Questions at the Interface: Mutating a Minibinder Against Ribonuclease T2

The target is ribonuclease T2 from Cyanophyceae, the cyanobacteria; the sequence used here may be one domain of it. Enzymes of this family cut RNA.

Target sequence: MRFIIAFLLSFLLLGQQVTYADICPTKGCVEKYLLSLSWQSAFCETHPNKIECMAQTENGYDASNFTLHGLWPDKLAYCGVSRDDINNDKTGNWAALPVVEVDAETSSELIEVMPGVVSNLERHEWVKHGTCDGRNADEYYDIAVDLLKEVNASDVRDLFAQNIGETISLSEVKTAFDRTFGQGASSSLSLKCNPDSKLATEIRLKIKRPQPGQKLADVLIPSGALSCDKVLIDAVGIGSLSQS

The site is a mostly greasy patch on the target's helices, with I51, M54, A55, I111, V117 and V118 among its members. Small residues A104, S107 and S108 lie there too, and loops add N49, K50, T57 and the stretch from V99 to D103. The binder is a 66-residue minibinder that meets this patch mainly with two helices, helped by a few loop residues.

Starting binder: MKRKISKEIVEQFVEAIKLIMELKRKGNNEAADKIARLAEQVFKGFSAEEQQQFAKEVQAEMERRR

Predicted complex (target, then binder):
């Protein structure tokens, strides 16, 4: 009798511990992400009235580097977000969204690499996507910025920056990506463009859940997303490539 | 002359001013200076005549939010 009760109690305690120890420490243990990086000059062709687009200069960071659009948990949005915040987000009233809590270093970095911060893009990306990550906003954005910086140190960034005003192929983009991140790495990459102008608008990278300090090459996973076969690399200035 | 003053850009400029003030209050002068330079580029993109009208509209929007 006494041994049977003690055995049953030990089994119940072990069962409870196993349940919490085997689960991701955050709700909705997200394992896959899409890292979306903009070519800001092309983004501005369809958003000419955004303050970050009116402010763009030929010598700015965003004239010759990819910029952070977002780090998107797969198939989730608005995790634990109030109805009012969802409505403000969907109607484009991002100034009404809560301030995103990041430290001074992260704030300073985001303003440079994410031009849309001046129009509250980081509030939108947090409310819609960051809330589903399970980490605090400072760690979430530190990870996204670190991964962006690896891409901006890559042969892909150099290819874009050296071919402003020119058409490049998907094959050239994939070759440049593989040179930096390893053979076959470009299976993770999709190249987005405007269907009318053929301007390259974004590169998107399919990744597994990144950890702080983890290298981009170690998290890349294959993407099935479609790409444009050829793209025009836009310059600063609305309509700059179509004007004589 | 070619840059149009819109309600959208006036409101965004006021939000940029508020962001600059908040960053300075927190002692984050580097971030505040980055936003200030961005706001200055927008302003300089207007003609001298439009700059006067833009400044009036920004002041009016700030007063409305007071």
């Amino acid at each position: 009798m006494r041994f049977i009760i003690a055995f049953l109690l030990s089994f119940l305690l072990l069962g409870q511990q196993v349940t919490y120890a085997d689960i991701c420490p955050t709700k909705g243990c997200v394992e896959k992400y899409l890292l979306s990086l903009s070519w800001q000059s092309a983004f501005c062709e369809t958003h000419p009235n955004k303050i970050e687009c009116m402010a763009q200069t030929e010598n700015g960071y965003d004239a010759s580097n990819f910029t952070l659009h977002g780090l998107w948990p797969d198939k989730l949005a608005y995790c634990g977000v109030s109805r009012d915040d969802i409505n403000n987000d969907k109607t484009g009233n991002w100034a009404a969204l809560p301030v995103v809590e990041v430290d001074a270093e992260t704030s300073s970095e985001l303003i440079e690499v994410m031009p849309g911060v001046v129009s509250n893009l980081e509030r939108h990306e947090w409310v819609k996507h960051g809330t589903c990550d399970g980490r605090n906003a400072d760690e979430y954005y530190d990870i996204a910025v670190d991964l962006l910086k690896e891409v901006n140190a890559s042969d892909v960034r150099d290819l874009f920056a050296q071919n402003i005003g020119e058409t490049i192929s998907l094959s050239e983009v994939k070759t440049a990506f593989d040179r930096t991140f390893g053979q076959g790495a470009s299976s993770s990459l999709s190249l987005k463009c405007n269907p009318d102008s053929k301007l390259a608008t974004e590169i998107r990278l399919k990744i597994k859940r990144p950890q702080p300090g983890q290298k981009l090459a170690d998290v890349l996973i294959p993407s099935g997303a479609l790409s444009c076969d050829k793209v025009l690399i836009d310059a600063v200035g609305i309509g700059s490539l179509s004007q004589s | 002359m070619k840059r149009k003053i819109s309600k959208e850009i006036v409101e965004q400029f006021v939000e940029a001013i508020k962001l600059i003030m908040e960053l300075k209050r927190k002692g984050n002068n580097e971030a505040a200076d980055k936003i200030a330079r961005l706001a200055e580029q927008v302003f300089k993109g207007f003609s001298a005549e439009e700059q006067q009208q833009f400044a009036k509209e920004v002041q009016a929007e700030m007063e409305r939010r007071r």

Every structure and outcome below is computed, not measured; no experiment has checked any of them. Each candidate carries one or more mutations and is compared with the incumbent, the best design so far.

1. The first candidate is Q12R, on the binder's first helix. Q12's side chain hydrogen-bonds to the backbone of the target's N49 and I51, and it rests against K50 and I51. Should I prioritize Q12R when choosing which binders to make? No, deprioritize it; predicted binding falls sharply, and the starting design remains the incumbent. The model finds no reliable placement for the variant, so its new contacts can't be read. Arginine is longer and charged, and probably can't take over the spot that glutamine's compact amide fills.

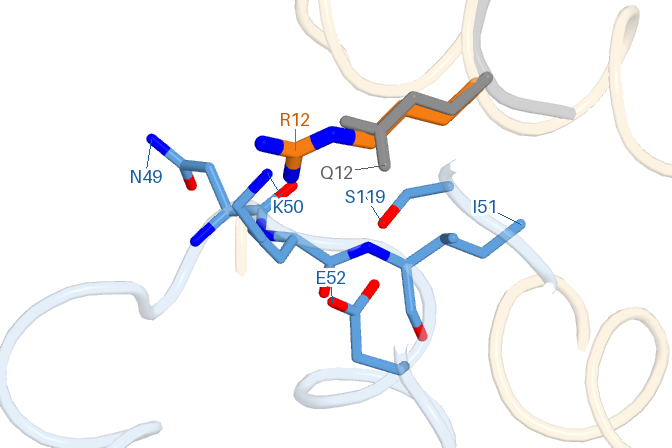
Close-up of Q12R laid onto the earlier design's pose, old side chain gray, new one orange, and target residues N49, K50, I51, E52 and S119 blue. The close-ups each come from a single predicted structure, whose polar contacts are dashed; a bond that most other predictions lack is treated as absent in the text.

2. Next come four mutations on helix 1: E8R, I9L, F13L and A16E. I9 packs against the target's I51 and M54. The others touch lightly: E8 at N49, F13 at I51, A16 at I51 and V118. Would you expect this set to loosen the binder's hold on the target? Yes, the model expects it to loosen greatly, and the incumbent stays. Again no trustworthy pose emerges. A16E puts a charge near greasy I51 and V118, which may hurt, but the four changes can't be separated.

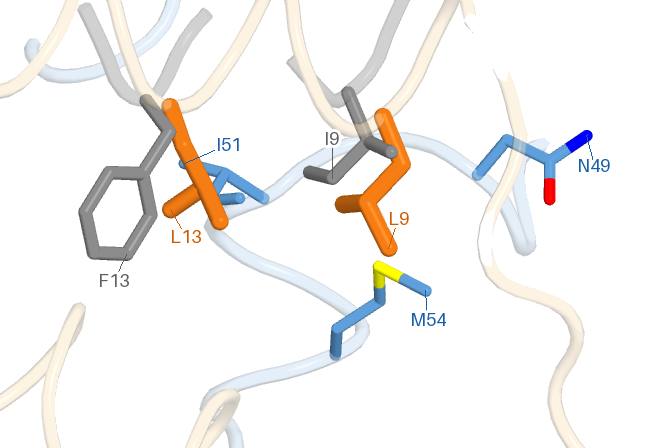
Close-up of I9L and F13L with target residues N49, I51 and M54.

3. A31E changes a small residue on helix 2, where A31 lightly touches the target's S107, S108 and I111. For binding to the target, is the A31E variant an upgrade or a downgrade? A downgrade, and a large one by prediction; the incumbent stands. The model can't place this variant with confidence either. Glutamate is bulkier than alanine and charged, a likely poor fit for a spot where a small side chain sits close to the target.

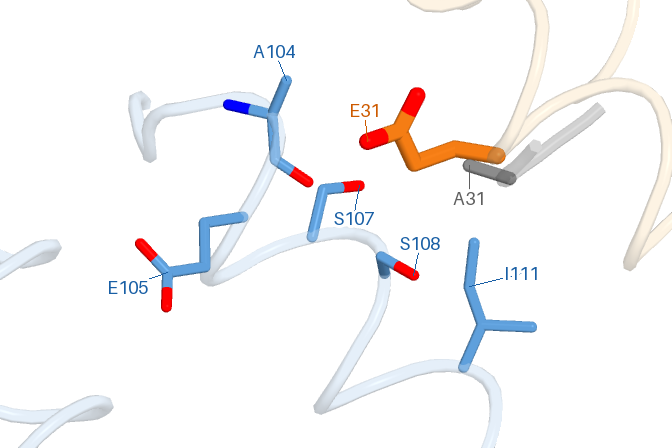
Close-up of A31E with target residues A104, E105, S107, S108 and I111.

4. This candidate combines I9V, L23I, N28V and Q41F. I9 packs on the target's I51 and M54, N28 on A104, and Q41 on A55 and T57, while L23 only grazes S107 and I111. Should I prioritize this combination? No, deprioritize it; predicted binding falls, and the incumbent is kept. The modelled binder sits differently on the target, and none of the four new side chains keeps a steady contact. Which mutation moved it is unknown.

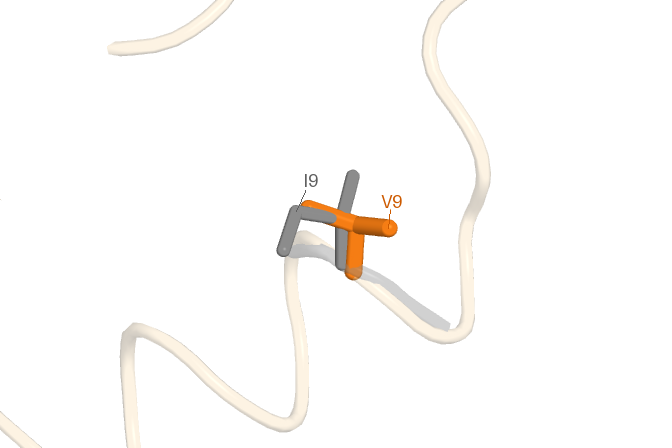
Close-up of I9V, with the old binder laid onto the new pose and no target residue close enough to be drawn.

5. F13Y adds one hydroxyl to an aromatic ring on helix 1. F13 just grazes the target's I51. Would you expect F13Y to loosen this binder's hold on the target? No, it tightens it, according to the model, and the F13Y design becomes the incumbent. The contacts don't explain why: Y13 grazes I51 much as before, and Q12 even loses its hydrogen bond to the backbone of N49.

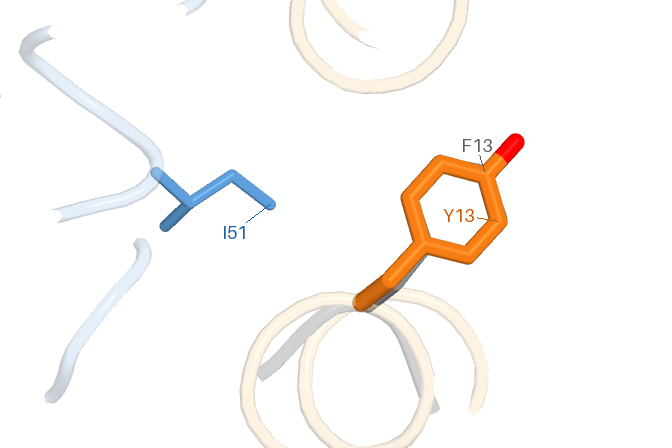
Close-up of F13Y with target residue I51.

6. Q12Y returns to position 12. In the new incumbent, Q12's side chain still hydrogen-bonds to the backbone of the target's I51 and packs against that residue. Is the Q12Y variant an upgrade or a downgrade? A downgrade, with a large predicted loss, so the incumbent holds. No dependable pose is found. Tyrosine, like arginine before it, is bigger than glutamine and lacks its amide, so size and the lost amide are both plausible causes.

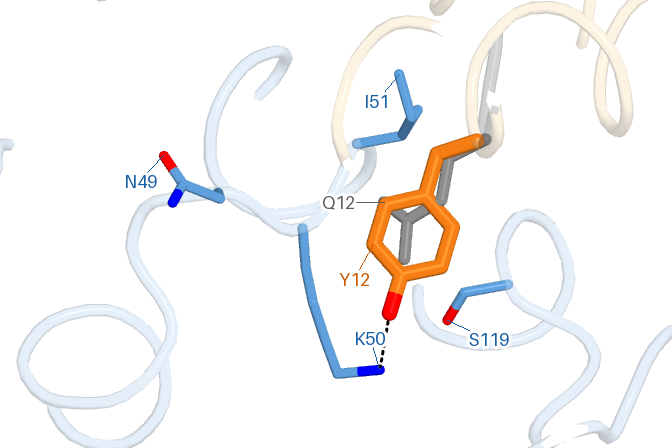
Close-up of Q12Y with target residues N49, K50, I51 and S119.

7. E8Y swaps an acid for an aromatic ring near the start of helix 1, where E8 lightly touches the target's N49 and K50. Should I prioritize E8Y? No particular reason; predicted binding is about unchanged, and the incumbent stays. Y8 does pack on N49, and Q12 regains its hydrogen bond to the N49 backbone and packs on K50. Giving up a negative charge near the positively charged K50 may offset those gains.

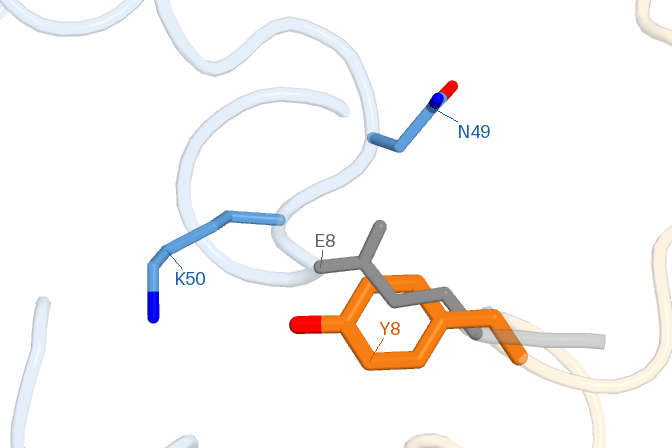
Close-up of E8Y with target residues N49 and K50.

8. Here Y13G, N28D, A31V and Q41M arrive together. Y13 grazes the target's I51, and A31 packs on S108. N28 packs on A104 and hydrogen-bonds to its backbone, while Q41 packs on A55 and T57. Would you expect this set to loosen the hold? No, the predicted hold is about unchanged, and the incumbent is retained. Yet the pose shifts, and all four positions lose steady contact. The listed contacts don't show what makes up for that.

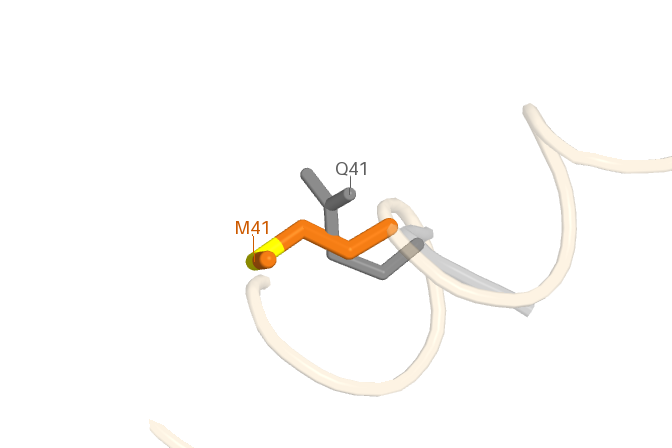
Close-up of Q41M, with the old binder laid onto the new pose and no target residue close enough to be drawn.

9. F46Y sits in a loop near the binder's far end, where F46 packs on the target's M54. Is the F46Y variant an upgrade or a downgrade? Neither; the model sees a sideways move, and the incumbent remains. Y46 now only skims M54. The added hydroxyl is polar and M54 is greasy, which may explain the weaker touch, though the overall prediction hardly notices.

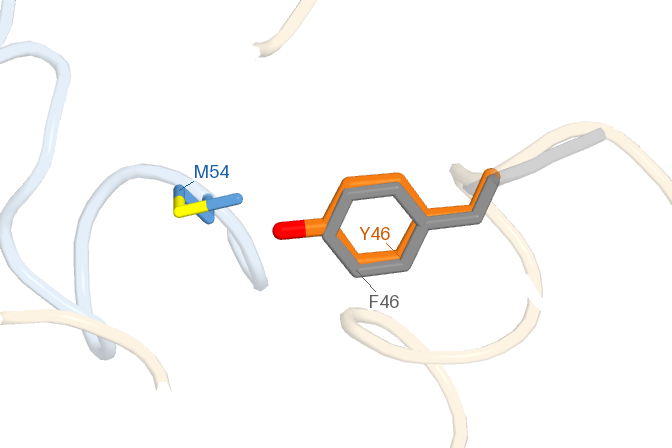
Close-up of F46Y with target residue M54.

10. S6T adds a methyl group in the loop before helix 1, where S6 merely brushes the target's N49. Should I prioritize S6T? No particular reason; binding is predicted to stay about the same, and so does the incumbent. T6 has no lasting contact with the target. Since S6 contributed so little, there was probably little to lose.

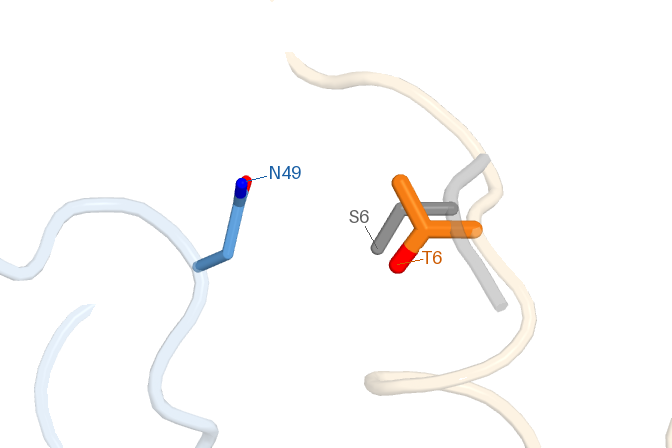
Close-up of S6T with target residue N49.

11. L38N puts a polar side chain on helix 2 where L38 packs on the target's A55. Would you expect L38N to loosen this binder's hold? No, the hold is about unchanged in the model, and the incumbent stands. N38 packs on A55 and also V118, while N28 loses its hydrogen bond to the A104 backbone. That gain and loss may roughly cancel.

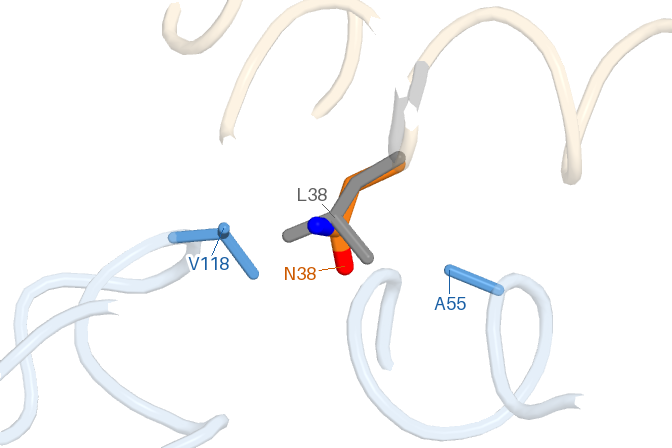
Close-up of L38N with target residues A55 and V118.

12. R3Y changes a loop residue that, in the incumbent, has no steady contact with the target. Is the R3Y variant an upgrade or a downgrade? Neither; it is a predicted sideways move, and the incumbent is kept. Y3 packs on the target's M54, and Q12 regains its hydrogen bond to the N49 backbone, but I9 no longer packs on I51. A new contact in one place seems to be paid for in another.

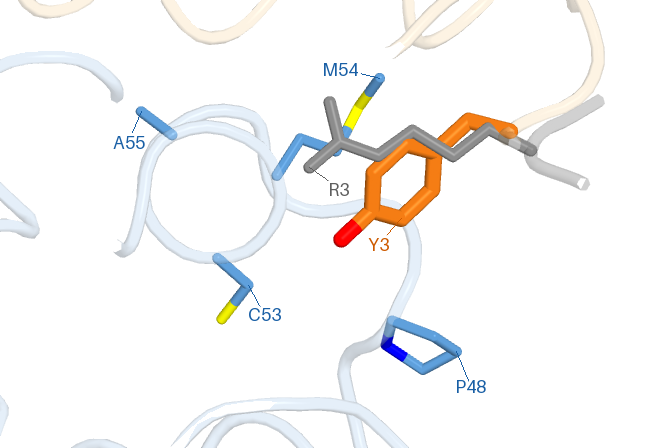
Close-up of R3Y with target residues P48, C53, M54 and A55.

13. N28F places a large aromatic ring in the loop between the helices. N28 packs on the target's A104 and hydrogen-bonds to its backbone. Should I prioritize N28F? Yes, prioritize it; predicted binding rises, and this design, carrying F13Y and N28F, is the new incumbent. F28 gives up the hydrogen bond but packs on D103, A104 and S107. A31 now packs on S107, and Q12 bonds to the N49 backbone again. The ring's larger surface probably covers more of the target than asparagine could.

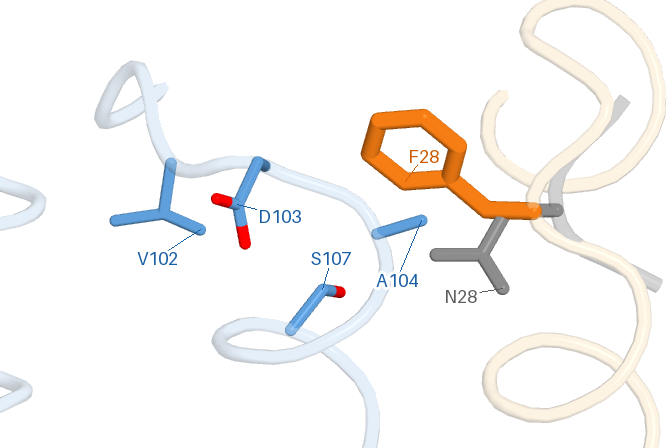
Close-up of N28F with target residues V102, D103, A104 and S107.

14. Four mutations follow: Q12N, K34L, L38K and Q41I. Q12 hydrogen-bonds to the backbone of the target's N49 and I51 and packs on K50 and I51. K34 hydrogen-bonds to S108, including its backbone, and packs on I111. L38 packs on A55, and Q41 on A55 and T57. Would you expect this set to loosen the hold? No, the model has it tightening, and all four join the incumbent. N12 keeps the bond to N49 and the packing on I51. L34 trades its hydrogen bonds for packing on S108 and I111, where a greasy side chain plausibly suits I111. K38 and I41 keep their predecessors' neighbors. Y13 now packs firmly on I51, though E30 loses a hydrogen bond to S108. No single mutation can claim the gain.

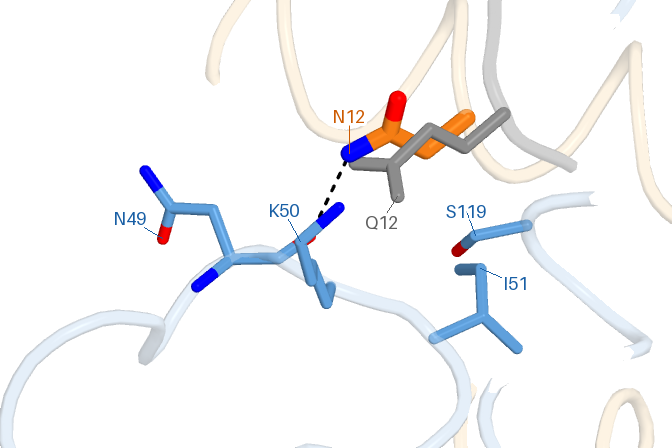
Close-up of Q12N with target residues N49, K50, I51 and S119.

15. K26V is at the end of helix 1, where K26 lightly touches the target's V99, V100 and V102. Is the K26V variant an upgrade or a downgrade? A downgrade, and a large one by prediction; the incumbent stays. No reliable pose remains. Such light contacts don't account for so big a drop, though valine does lose lysine's length and charge.

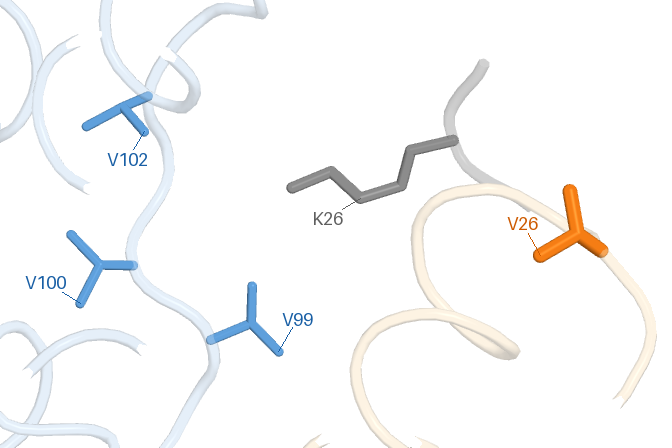
Close-up of K26V laid onto the earlier design's pose, with target residues V99, V100 and V102.

16. R3I, I9V, E15G and L23A come as a set. R3 packs on the target's M54 and hydrogen-bonds to its backbone, and I9 packs on N49 and M54. E15 grazes A95, and L23 grazes S107 and I111. Should I prioritize this set? No, deprioritize it; predicted binding falls sharply, and the incumbent is unchanged. The model can't settle on a placement. Three of the changes shorten side chains, and glycine tends to weaken helices, but the blame can't be divided.

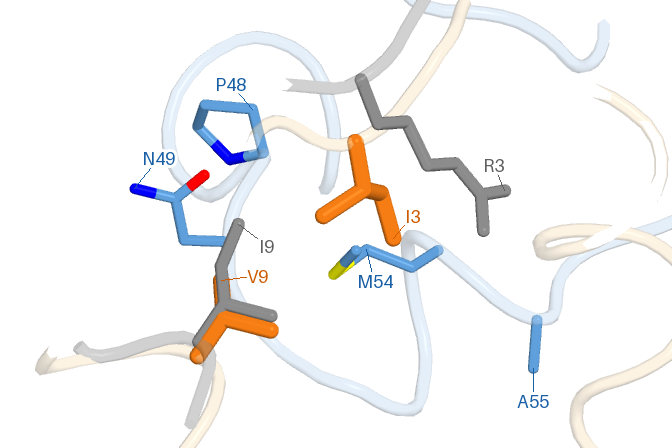
Close-up of R3I and I9V laid onto the earlier design's pose, with target residues P48, N49, M54 and A55.

17. M1Q, Y13F, K26R and I35V are tried together. M1 grazes the target's I238, Y13 packs on I51, K26 skims V99, V100 and V102, and I35 packs on I111 and V118. Would you expect this set to loosen the hold? No, it is predicted to be about unchanged, and the incumbent stays. F13 and V35 keep the same neighbors, R26 gains a hydrogen bond to the V102 backbone, and Q1 loses touch with I238. These are mostly like-for-like swaps, which may be why little changes.

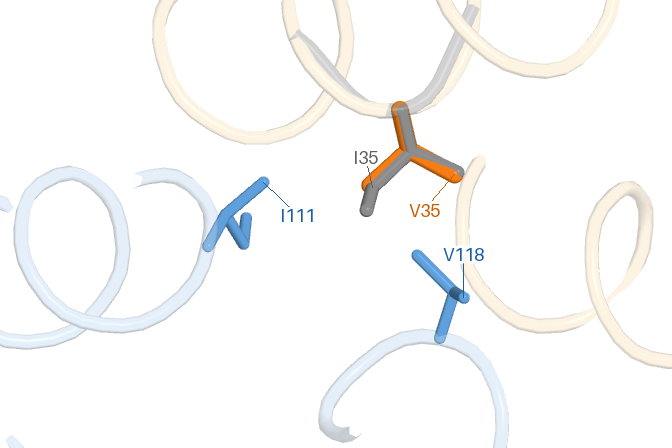
Close-up of I35V with target residues I111 and V118.

The best design overall therefore carries F13Y, N28F, Q12N, K34L, L38K and Q41I, and its predicted binding is far better than the starting binder's.

Final binder: MKRKISKEIVENYVEAIKLIMELKRKGFNEAADLIARKAEIVFKGFSAEEQQQFAKEVQAEMERRR

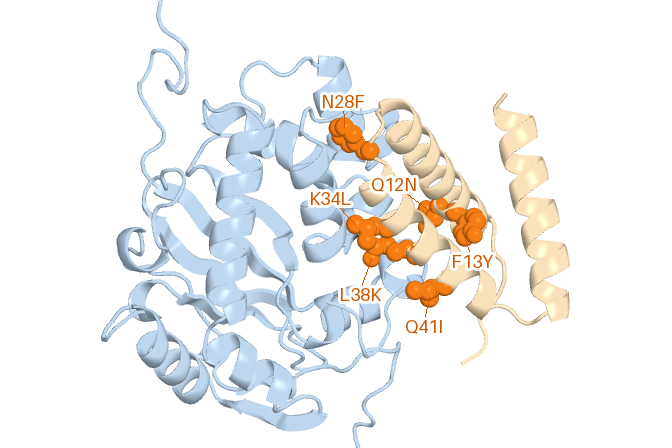
The whole final complex, target pale blue and binder pale orange, with the side chains that differ from the start shown as orange spheres.

What does this target want from a binder? The predictions favor a compact amide at position 12, able to reach the backbone of the target's N49; arginine and tyrosine both fail there, while asparagine is kept as part of a set. They favor a broad aromatic at 28, lying over D103, A104 and S107. Position 31, beside S107 and S108, favors a small side chain and should avoid glutamate. Greasy residues at 9, 34, 35, 41 and 42 cover the patch formed by I51, M54, A55, I111 and V118, though the evidence for 34 and 41 comes only from a combination, and 42 was never varied. At 13, tyrosine is favored over phenylalanine when tested alone, but the reverse swap within a set costs nothing clear. Position 26 favors a long, positively charged side chain over valine. Position 38 looks tolerant, and changes at 6 and 46 matter little. Above all, the predictions advise against bulk or charge where the fit is close, and against reading too much into any one member of a combined set.